The target is a DUF2218 domain-containing protein from Burkholderia.

Target sequence: MTARTMPNAQPAPFVSTAELTLPQADRVLFKLCKHYAIKVPVVFDEHRATVDFPYGVCRMLRTDDQLSLRCEADAADKLAQIQYVMDEHLALMSRNRQLVVEWQRA

Starting nanobody, numbered sequentially rather than by an antibody scheme: QVQLVESGGGLVQAGGSLRLSCAASGFTVDDFGMAWFRRAPGKEREFVAYIYPFGDTTEYTDSVKGRFTISRDHAKNTVSLQMNSLRPEDTAVYYCAKGGTGSRDSYDYWGQGTRVTVSA

The predicted pose of the binder on its target:
């Protein structure tokens, strides 16, 4: 048995995460998903969502009023773009322009 | 290189309509919040209209609500401002601005402006 050598390993994806506590997080998740689905593929239910942006993916998990976010891209500027779009729409959908999302690089 | 170029300004009678266009290069207009601002003679620049990234969500200053519409054209990579029921007080230089960076409500690129004059 002969193991194959992979000539070009893919770099690890660029990843960032955030944790939020939001009033009516179920409504915020629903509004986000319905809004994004107009332009990009979205799969979601009451608790989970996956948003396939052109520049990467954002996954969301809701538990009560907590929302966990995980974004992945193959470049740092693409990851920053996902974070920007999420920042804008979380503030919009929560009706809180003072909302600050604390992104953590994984 | 990011550039924003406004066009469509001119002289128009009160009650008339005018459509401004902002041609963008170096980025995709869908991916960023985009805005129009204006500066009337002797006044500071003021917010007019904003369109959010991804979708049709918009915000307007009170004095233009119901008369002005901000929109995008994906094929041309442009942002437009349709101005209806124009009034002499709408006379200003109109600027297109690109959102971005880390601060909400900050704009990192601006056009040179297009002049709109509304005569009585």
């Amino acid at each position: 048995m002969t193991a194959r050598t992979m000539p070009n390993a893919q770099p690890a994806p660029f990843v960032s995460t955030a944790e939020l506590t939001l009033p009516q997080a179920d409504r915020v998740l629903f509004k986000l998903c319905k809004h994004y689905a107009i332009k990009v593929p979205v799969v979601f239910d009451e608790h989970r969502a996956t948003v396939d942006f052109p520049y990467g993916v954002c996954r969301m998990l809701r538990t009560d009023d907590q929302l966990s976010l995980r974004c992945e891209a193959d470049a740092a500027d693409k990851l920053a773009q996902i974070q920007y779009v999420m920042d804008e729409h979380l503030a919009l959908m929560s009706r809180n322009r003072q909302l600050v999302v604390e992104w953590q690089r994984a | 290189q990011v550039q924003l170029v406004e066009s469509g300004g001119g002289l128009v009678q009160a009650g008339g309509s005018l459509r401004l266009s902002c041609a963008a290069s170096g980025f995709t207009v869908d991916d960023f919040g985009m805005a129009w601002f204006r500066r009337a003679p002797g006044k500071e620049r003021e917010f007019v209209a904003y369109i959010y990234p991804f979708g049709d969500t918009t915000e307007y200053t009170d004095s233009v609500k119901g008369r002005f519409t901000i929109s995008r054209d994906h094929a041309k990579n442009t942002v437009s401002l349709q101005m209806n029921s124009l009034r002499p007080e709408d006379t200003a230089v109109y600027y297109c601005a690109k959102g971005g960076t880390g601060s909400r409500d900050s704009y990192d690129y601006w056009g040179q402006g297009t002049r709109v004059t509304v005569s009585a």

All structures and outcomes here come from comparing predicted complexes, and none has been measured.

## Mutant 1: Tyr52→Arg

Tyr52→Arg, in CDR2, is computed to be strongly unfavorable. The tyrosine lies against target Leu92 and hydrogen-bonds to target Arg97, whereas with arginine the model cannot place the nanobody reliably. Losing the ring and bringing a positive charge toward Arg97 probably both hurt.

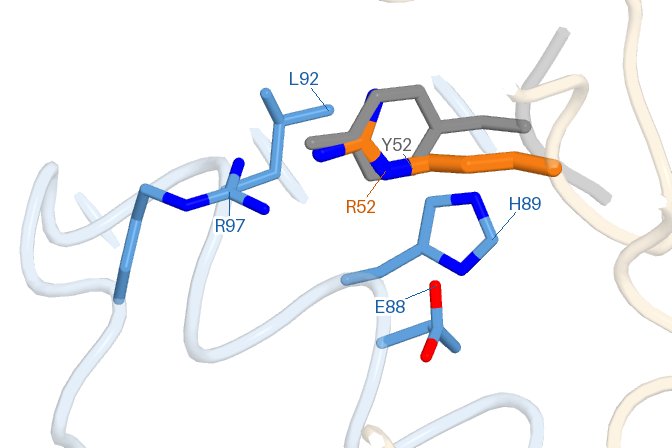
Binder Tyr52→Arg, with the old side chain gray, the new one orange, and target Glu88, His89, Leu92 and Arg97 blue. The close-ups each come from a single predicted structure, whose polar contacts are dashed; only those that persist from model to model count as bonds in the text.

## Mutant 2: Thr57→Asp + Ser103→Gly

Thr57→Asp + Ser103→Gly leaves predicted affinity about the same, so the starting design stays. Aspartate rests on target Leu92 as threonine did, and binder position 103, in CDR3, makes no lasting contact with either side chain.

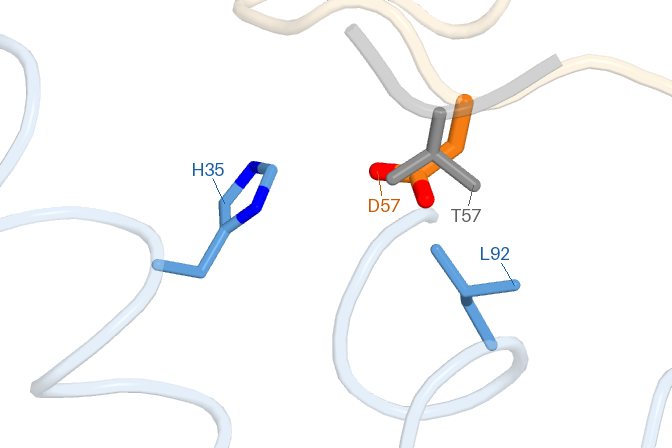
Binder Thr57→Asp beside target His35 and Leu92.

## Mutant 3: Pro53→Leu

With Pro53→Leu, the nanobody is far less likely to bind, by the model. This CDR2 proline nestles against target Tyr84, Glu88 and His89, with a backbone hydrogen bond to the histidine. The mutant has no dependable binding mode, suggesting that the site needs proline's compact shape or its restraint on the loop.

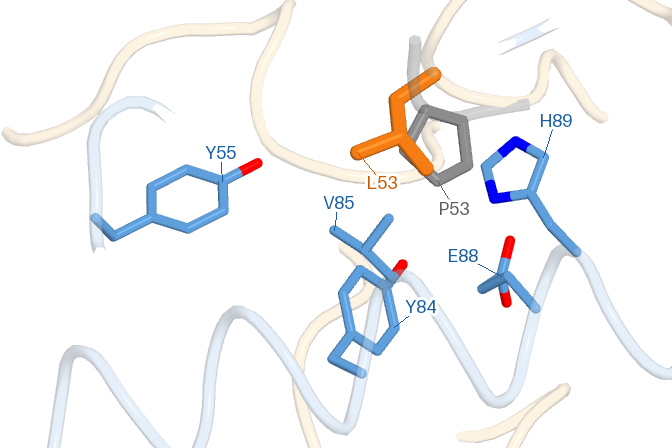
Binder Pro53→Leu among target Tyr84, Glu88 and His89.

## Mutant 4: Thr57→Ser

Thr57→Ser is expected to enhance affinity and becomes the best design so far. Threonine presses on target Leu92, while serine only grazes that residue and target His35. Elsewhere, binder Asp31 gains a hydrogen bond to target Tyr55. Removing a methyl group may let the loops settle more comfortably.

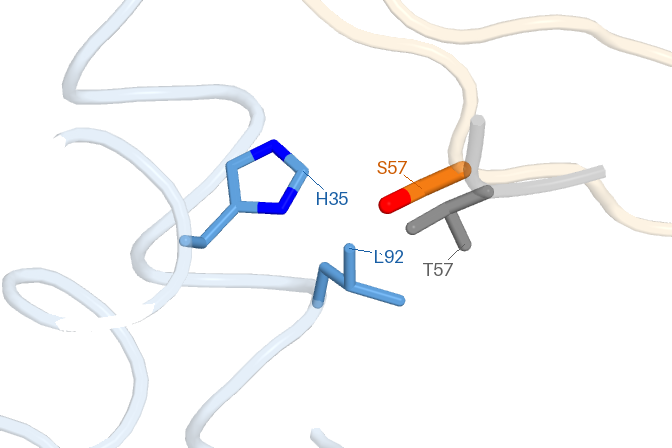
Binder Thr57→Ser next to target His35 and Leu92.

## Mutant 5: Pro53→Tyr + Arg104→Leu

Pro53→Tyr + Arg104→Leu is expected to reduce affinity sharply, and no convincing complex emerges. Arg104, in CDR3, hydrogen-bonds to the target backbone at Asp87, Arg97 and Leu99 and lies along target Glu88 and Ala91. A leucine side chain cannot make those bonds, but the proline is lost too, so the damage cannot be apportioned.

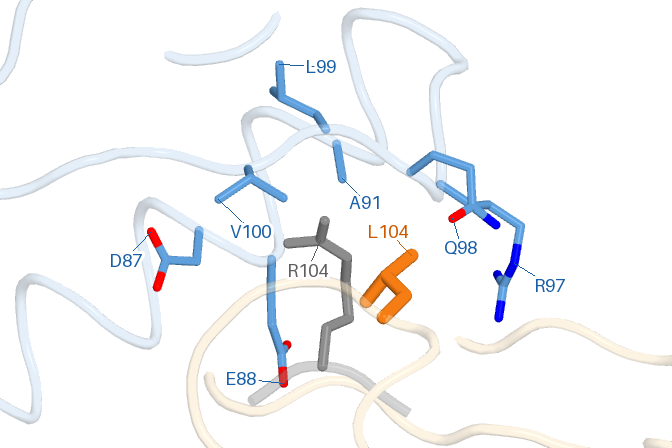
Binder Arg104→Leu with target Asp87, Glu88, Ala91, Arg97 and Leu99.

## Mutant 6: Phe54→Leu + Asp105→Gly

Phe54→Leu + Asp105→Gly is computed to be roughly neutral and is not kept. Binder Phe54 occupies a largely hydrophobic target patch that includes Tyr36, Val40, Phe53, Tyr55 and Val85. Leucine retains Phe53 and Val85 and makes a backbone hydrogen bond to target His35. Glycine gives up Asp105's salt bridge to target Arg97. The swaps could each be harmless, or they could cancel.

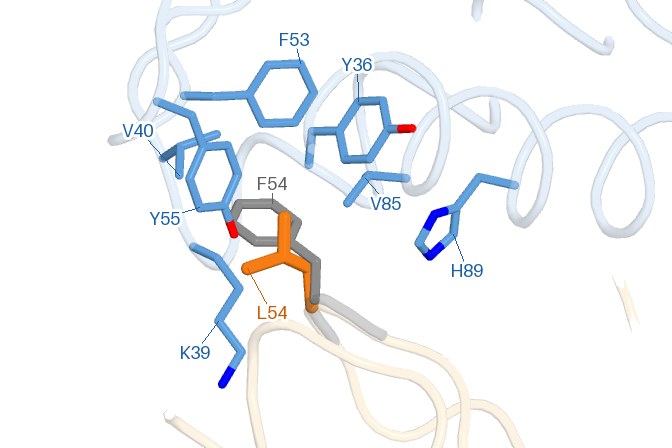
Binder Phe54→Leu facing target Tyr36, Val40, Phe53, Tyr55 and Val85.

## Mutant 7: Gly100→Arg

By the model, Gly100→Arg makes binding much less likely. This CDR3 glycine only brushes target Tyr84, yet with arginine the nanobody's placement becomes uncertain. So faint a contact does not explain the loss.

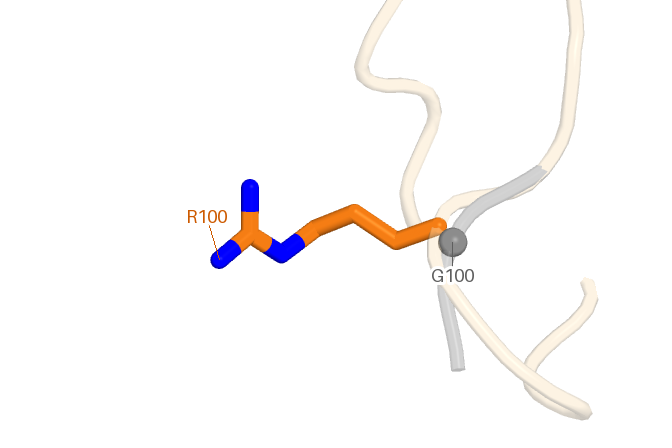
Binder Gly100→Arg laid onto the earlier design's pose, with no target residue near enough to draw.

## Mutant 8: Phe54→Lys

Phe54→Lys is computed to be highly unfavorable. The ring's contacts with target Val40, Phe53, Val85 and their neighbors give way to a poorly defined complex. The likely cost is burying a charge in a greasy patch, close to the target's own Lys39.

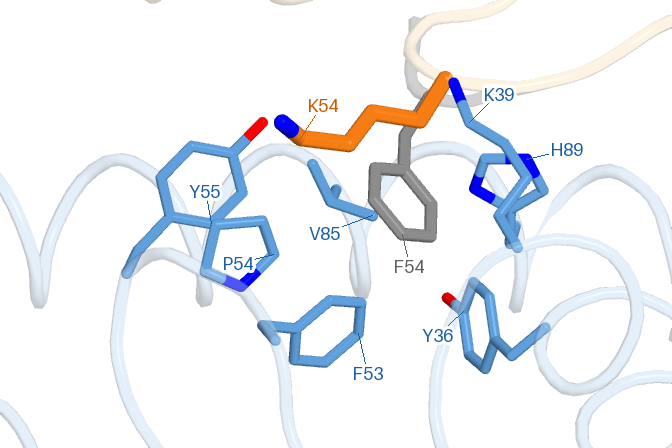
Binder Phe54→Lys laid onto the earlier design's pose, near target Tyr36, Lys39, Phe53 and Val85.

## Mutant 9: Pro53→Asn

Pro53→Asn is expected to reduce affinity greatly. Proline's fit against target Tyr84 and Glu88 and its backbone bond to target His89 are replaced by no reliable arrangement. Since polar asparagine fares as badly as nonpolar leucine, the requirement seems to be proline's geometry.

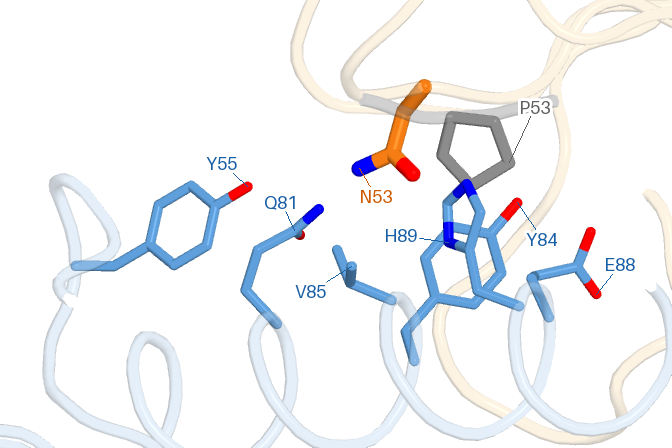
Binder Pro53→Asn amid target Tyr84, Val85, Glu88 and His89.

## Mutant 10: Gly33→Phe + Ser57→His

Gly33→Phe + Ser57→His gives a nanobody far less likely to bind, by the model, with no settled position on the target. Gly33, in CDR1, makes a backbone hydrogen bond to target Tyr84, and binder Ser57 skims target His35 and Leu92. Both swaps add a ring where there may be little room, and either could be responsible.

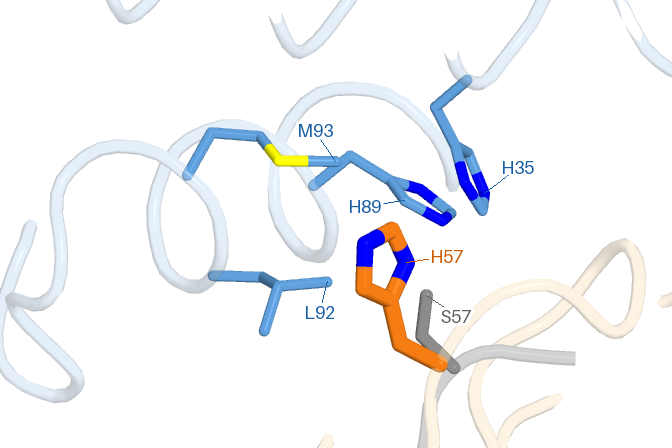
Binder Ser57→His laid onto the earlier design's pose, beside target His35, His89, Leu92 and Met93.

## Mutant 11: Phe32→Asn

Phe32→Asn is computed to be unfavorable. The CDR1 phenylalanine lightly contacts target Gln81 and Tyr84, and asparagine keeps only the touch on Tyr84. Binder Asp31 also loses its hydrogen bond to target Tyr55, so the ring may help hold its neighbor in place.

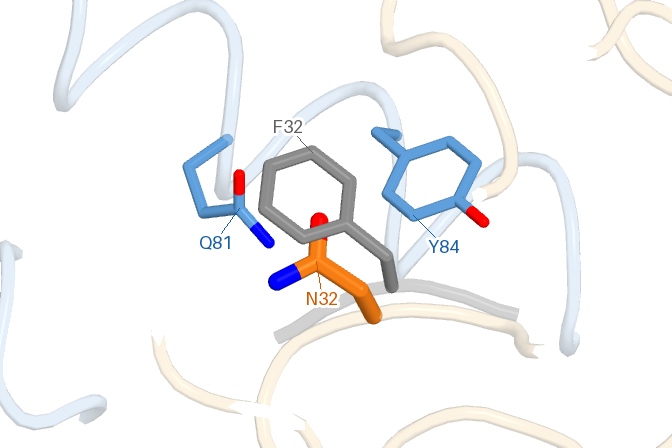
Binder Phe32→Asn near target Gln81 and Tyr84.

## Mutant 12: Gly100→Arg + Asp105→Arg

Gly100→Arg + Asp105→Arg is computed to be favorable, and both swaps join Ser57 in the best design so far. Arg100 grazes target Tyr84, as glycine did. Arg105 trades the salt bridge with target Arg97 for a glancing contact with target Glu88. Meanwhile, binder Tyr50 closes against Glu88, and binder Arg104 leans on target Asp87, losing its bond to that residue's backbone and its packing against Arg97.

These shifts do not clearly account for the gain. Gly100→Arg alone is strongly unfavorable in the model, so its effect appears to depend on position 105. Asp105→Arg is not tested alone, and the credit belongs to the pair.

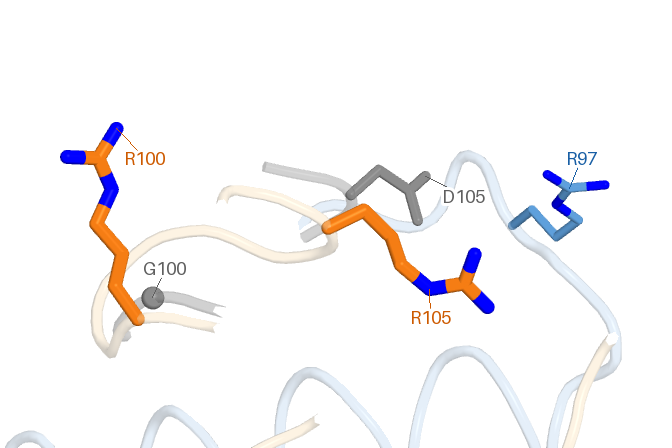
Binder Gly100→Arg + Asp105→Arg, shown with target Arg97.

## Mutant 13: Phe54→Leu

Phe54→Leu, now on its own, makes binding more likely, by the model, and is carried forward. Leucine keeps target Phe53 and Val85, while shedding the ring's contacts with target Tyr36, Lys39, Val40 and Pro54 and a backbone hydrogen bond to target His35. Those losses do not explain an improvement, though a smaller hydrophobic side chain may sit in the patch with less strain.

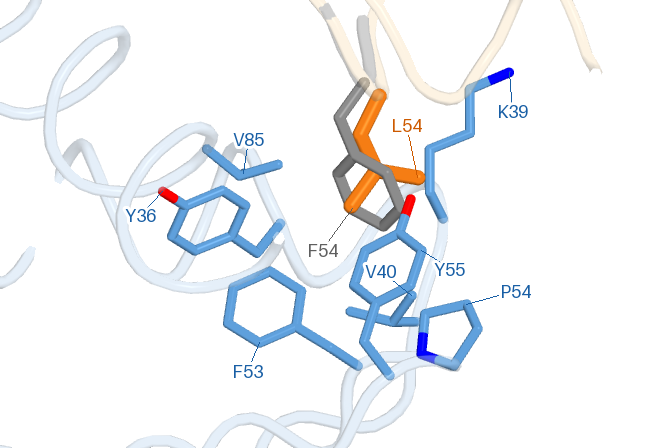
Binder Phe54→Leu with target Tyr36, Lys39, Val40, Phe53 and Val85.

## Mutant 14: Gly55→Val

Gly55→Val is expected to leave affinity essentially unchanged and is not adopted. The CDR2 glycine just reaches target His35 and Lys39, whereas valine sits against both, as well as target Tyr36 and His89. Binder Tyr52 and Leu54 also gain contacts. The extra packing may be offset by the cost of fitting a branched residue into the loop.

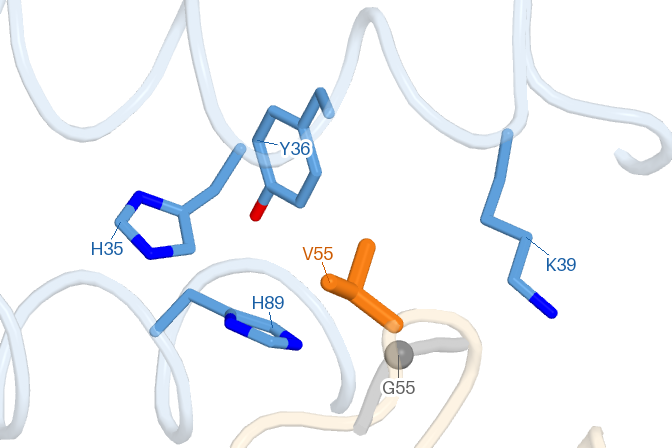
Binder Gly55→Val beside target His35, Tyr36, Lys39 and His89.

## Mutant 15: Asp31→Pro

A large reduction in affinity is expected from Asp31→Pro. Proline still lies against target Tyr55 and keeps the backbone hydrogen bond to target Gln81, but it cannot reproduce aspartate's hydrogen bond to Tyr55. That loss, perhaps with added strain in CDR1, apparently outweighs new packing against Gln81.

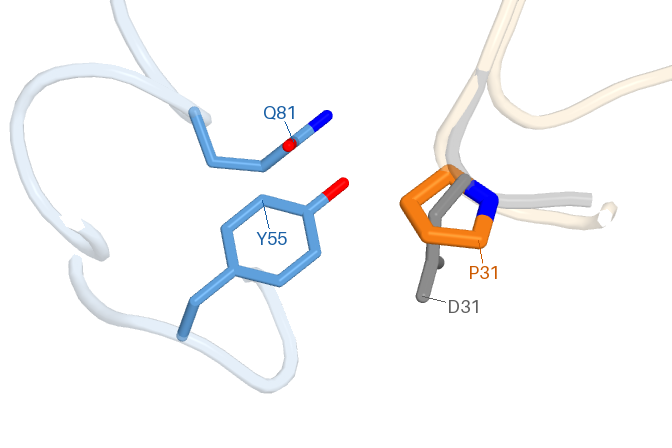
Binder Asp31→Pro next to target Tyr55 and Gln81.

## Mutant 16: Thr101→Pro + Arg105→Gly

Thr101→Pro + Arg105→Gly is computed to be unfavorable. Proline rests on target Tyr84 as threonine did. Glycine removes a positive charge near target Arg97 but makes no lasting contact, and binder Arg104 loses its packing against target Asp87. Both swaps change backbone flexibility, so either may disturb CDR3 enough to outweigh any relief of repulsion.

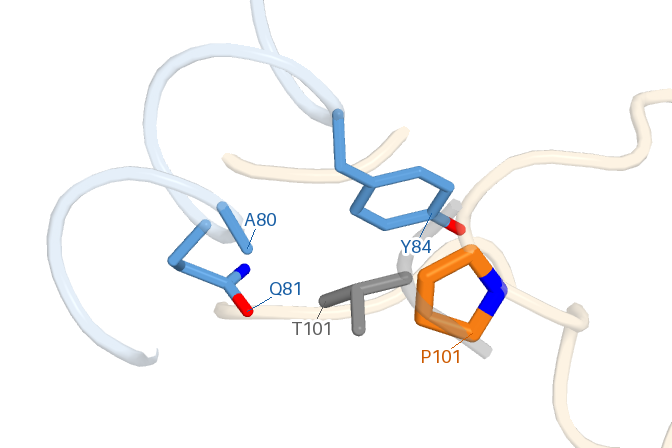
Binder Thr101→Pro near target Ala80, Gln81 and Tyr84.

## Mutant 17: Phe32→Ile

Phe32→Ile leaves the nanobody less likely to bind, by the model. Isoleucine meets target Tyr84 more firmly than phenylalanine does, though the light touch on target Gln81 disappears. Since asparagine also loses ground here, the aromatic ring may matter mainly for shaping CDR1.

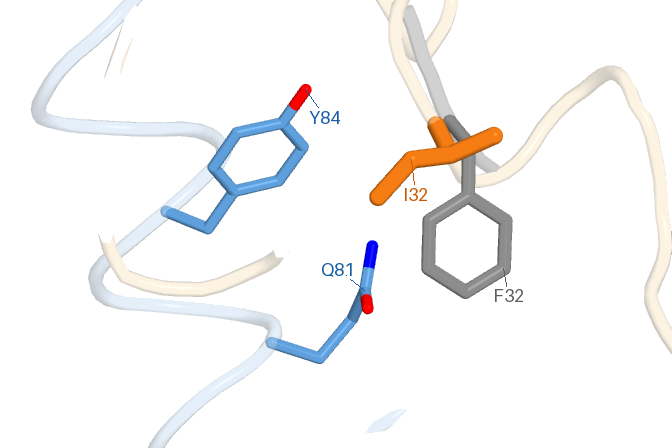
Binder Phe32→Ile alongside target Gln81 and Tyr84.

## The best design overall

Mutant 13 is the best of the series. It carries Phe54→Leu + Thr57→Ser + Gly100→Arg + Asp105→Arg, has a confidently predicted interface, and is far more likely to bind than the starting nanobody, by the model.

Final sequence: QVQLVESGGGLVQAGGSLRLSCAASGFTVDDFGMAWFRRAPGKEREFVAYIYPLGDSTEYTDSVKGRFTISRDHAKNTVSLQMNSLRPEDTAVYYCAKGRTGSRRSYDYWGQGTRVTVSA

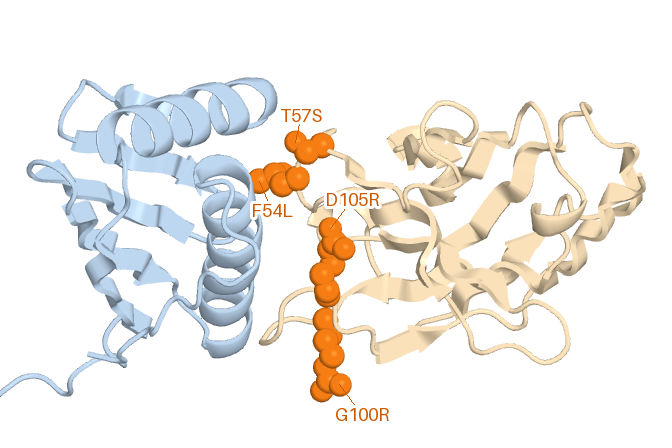
The whole final complex, with the target pale blue, the binder pale orange, and side chains that differ from the start as orange spheres.

## What this target wants

The predictions favor a binder that gathers all three loops around the target's helical stretch from Gln81 to Leu92. In CDR1, that means Asp31 to hydrogen-bond with target Tyr55, an aromatic ring at 32, and the backbone of Gly33 bonded to target Tyr84.

In CDR2, they favor Tyr52 against target Glu88 and Leu92, proline at 53 against the helix, and a small serine at 57. Position 54 calls for a hydrophobic side chain against target Phe53 and Val85, with leucine preferred in the final background. Binder Tyr50 hydrogen-bonds to target Glu88 and binder Glu59 pairs with target Arg97, though neither is varied here.

In CDR3, Thr101 rests on target Tyr84, and Arg104 donates hydrogen bonds to the target backbone at Arg97 and Leu99, although neither is tested alone. Arginines at binder positions 100 and 105 are favored together, despite the nearby charge of target Arg97.

The predictions argue against replacing binder Pro53, putting a positive charge at 52 or 54, placing proline at 31, or introducing Arg100 while Asp105 remains. Adding bulk at 33 and 57 together also fares badly. Extra contact alone is a poor guide on this surface, since valine at 55 touches more of the target for no predicted gain, while leucine at 54 touches less and is expected to enhance affinity.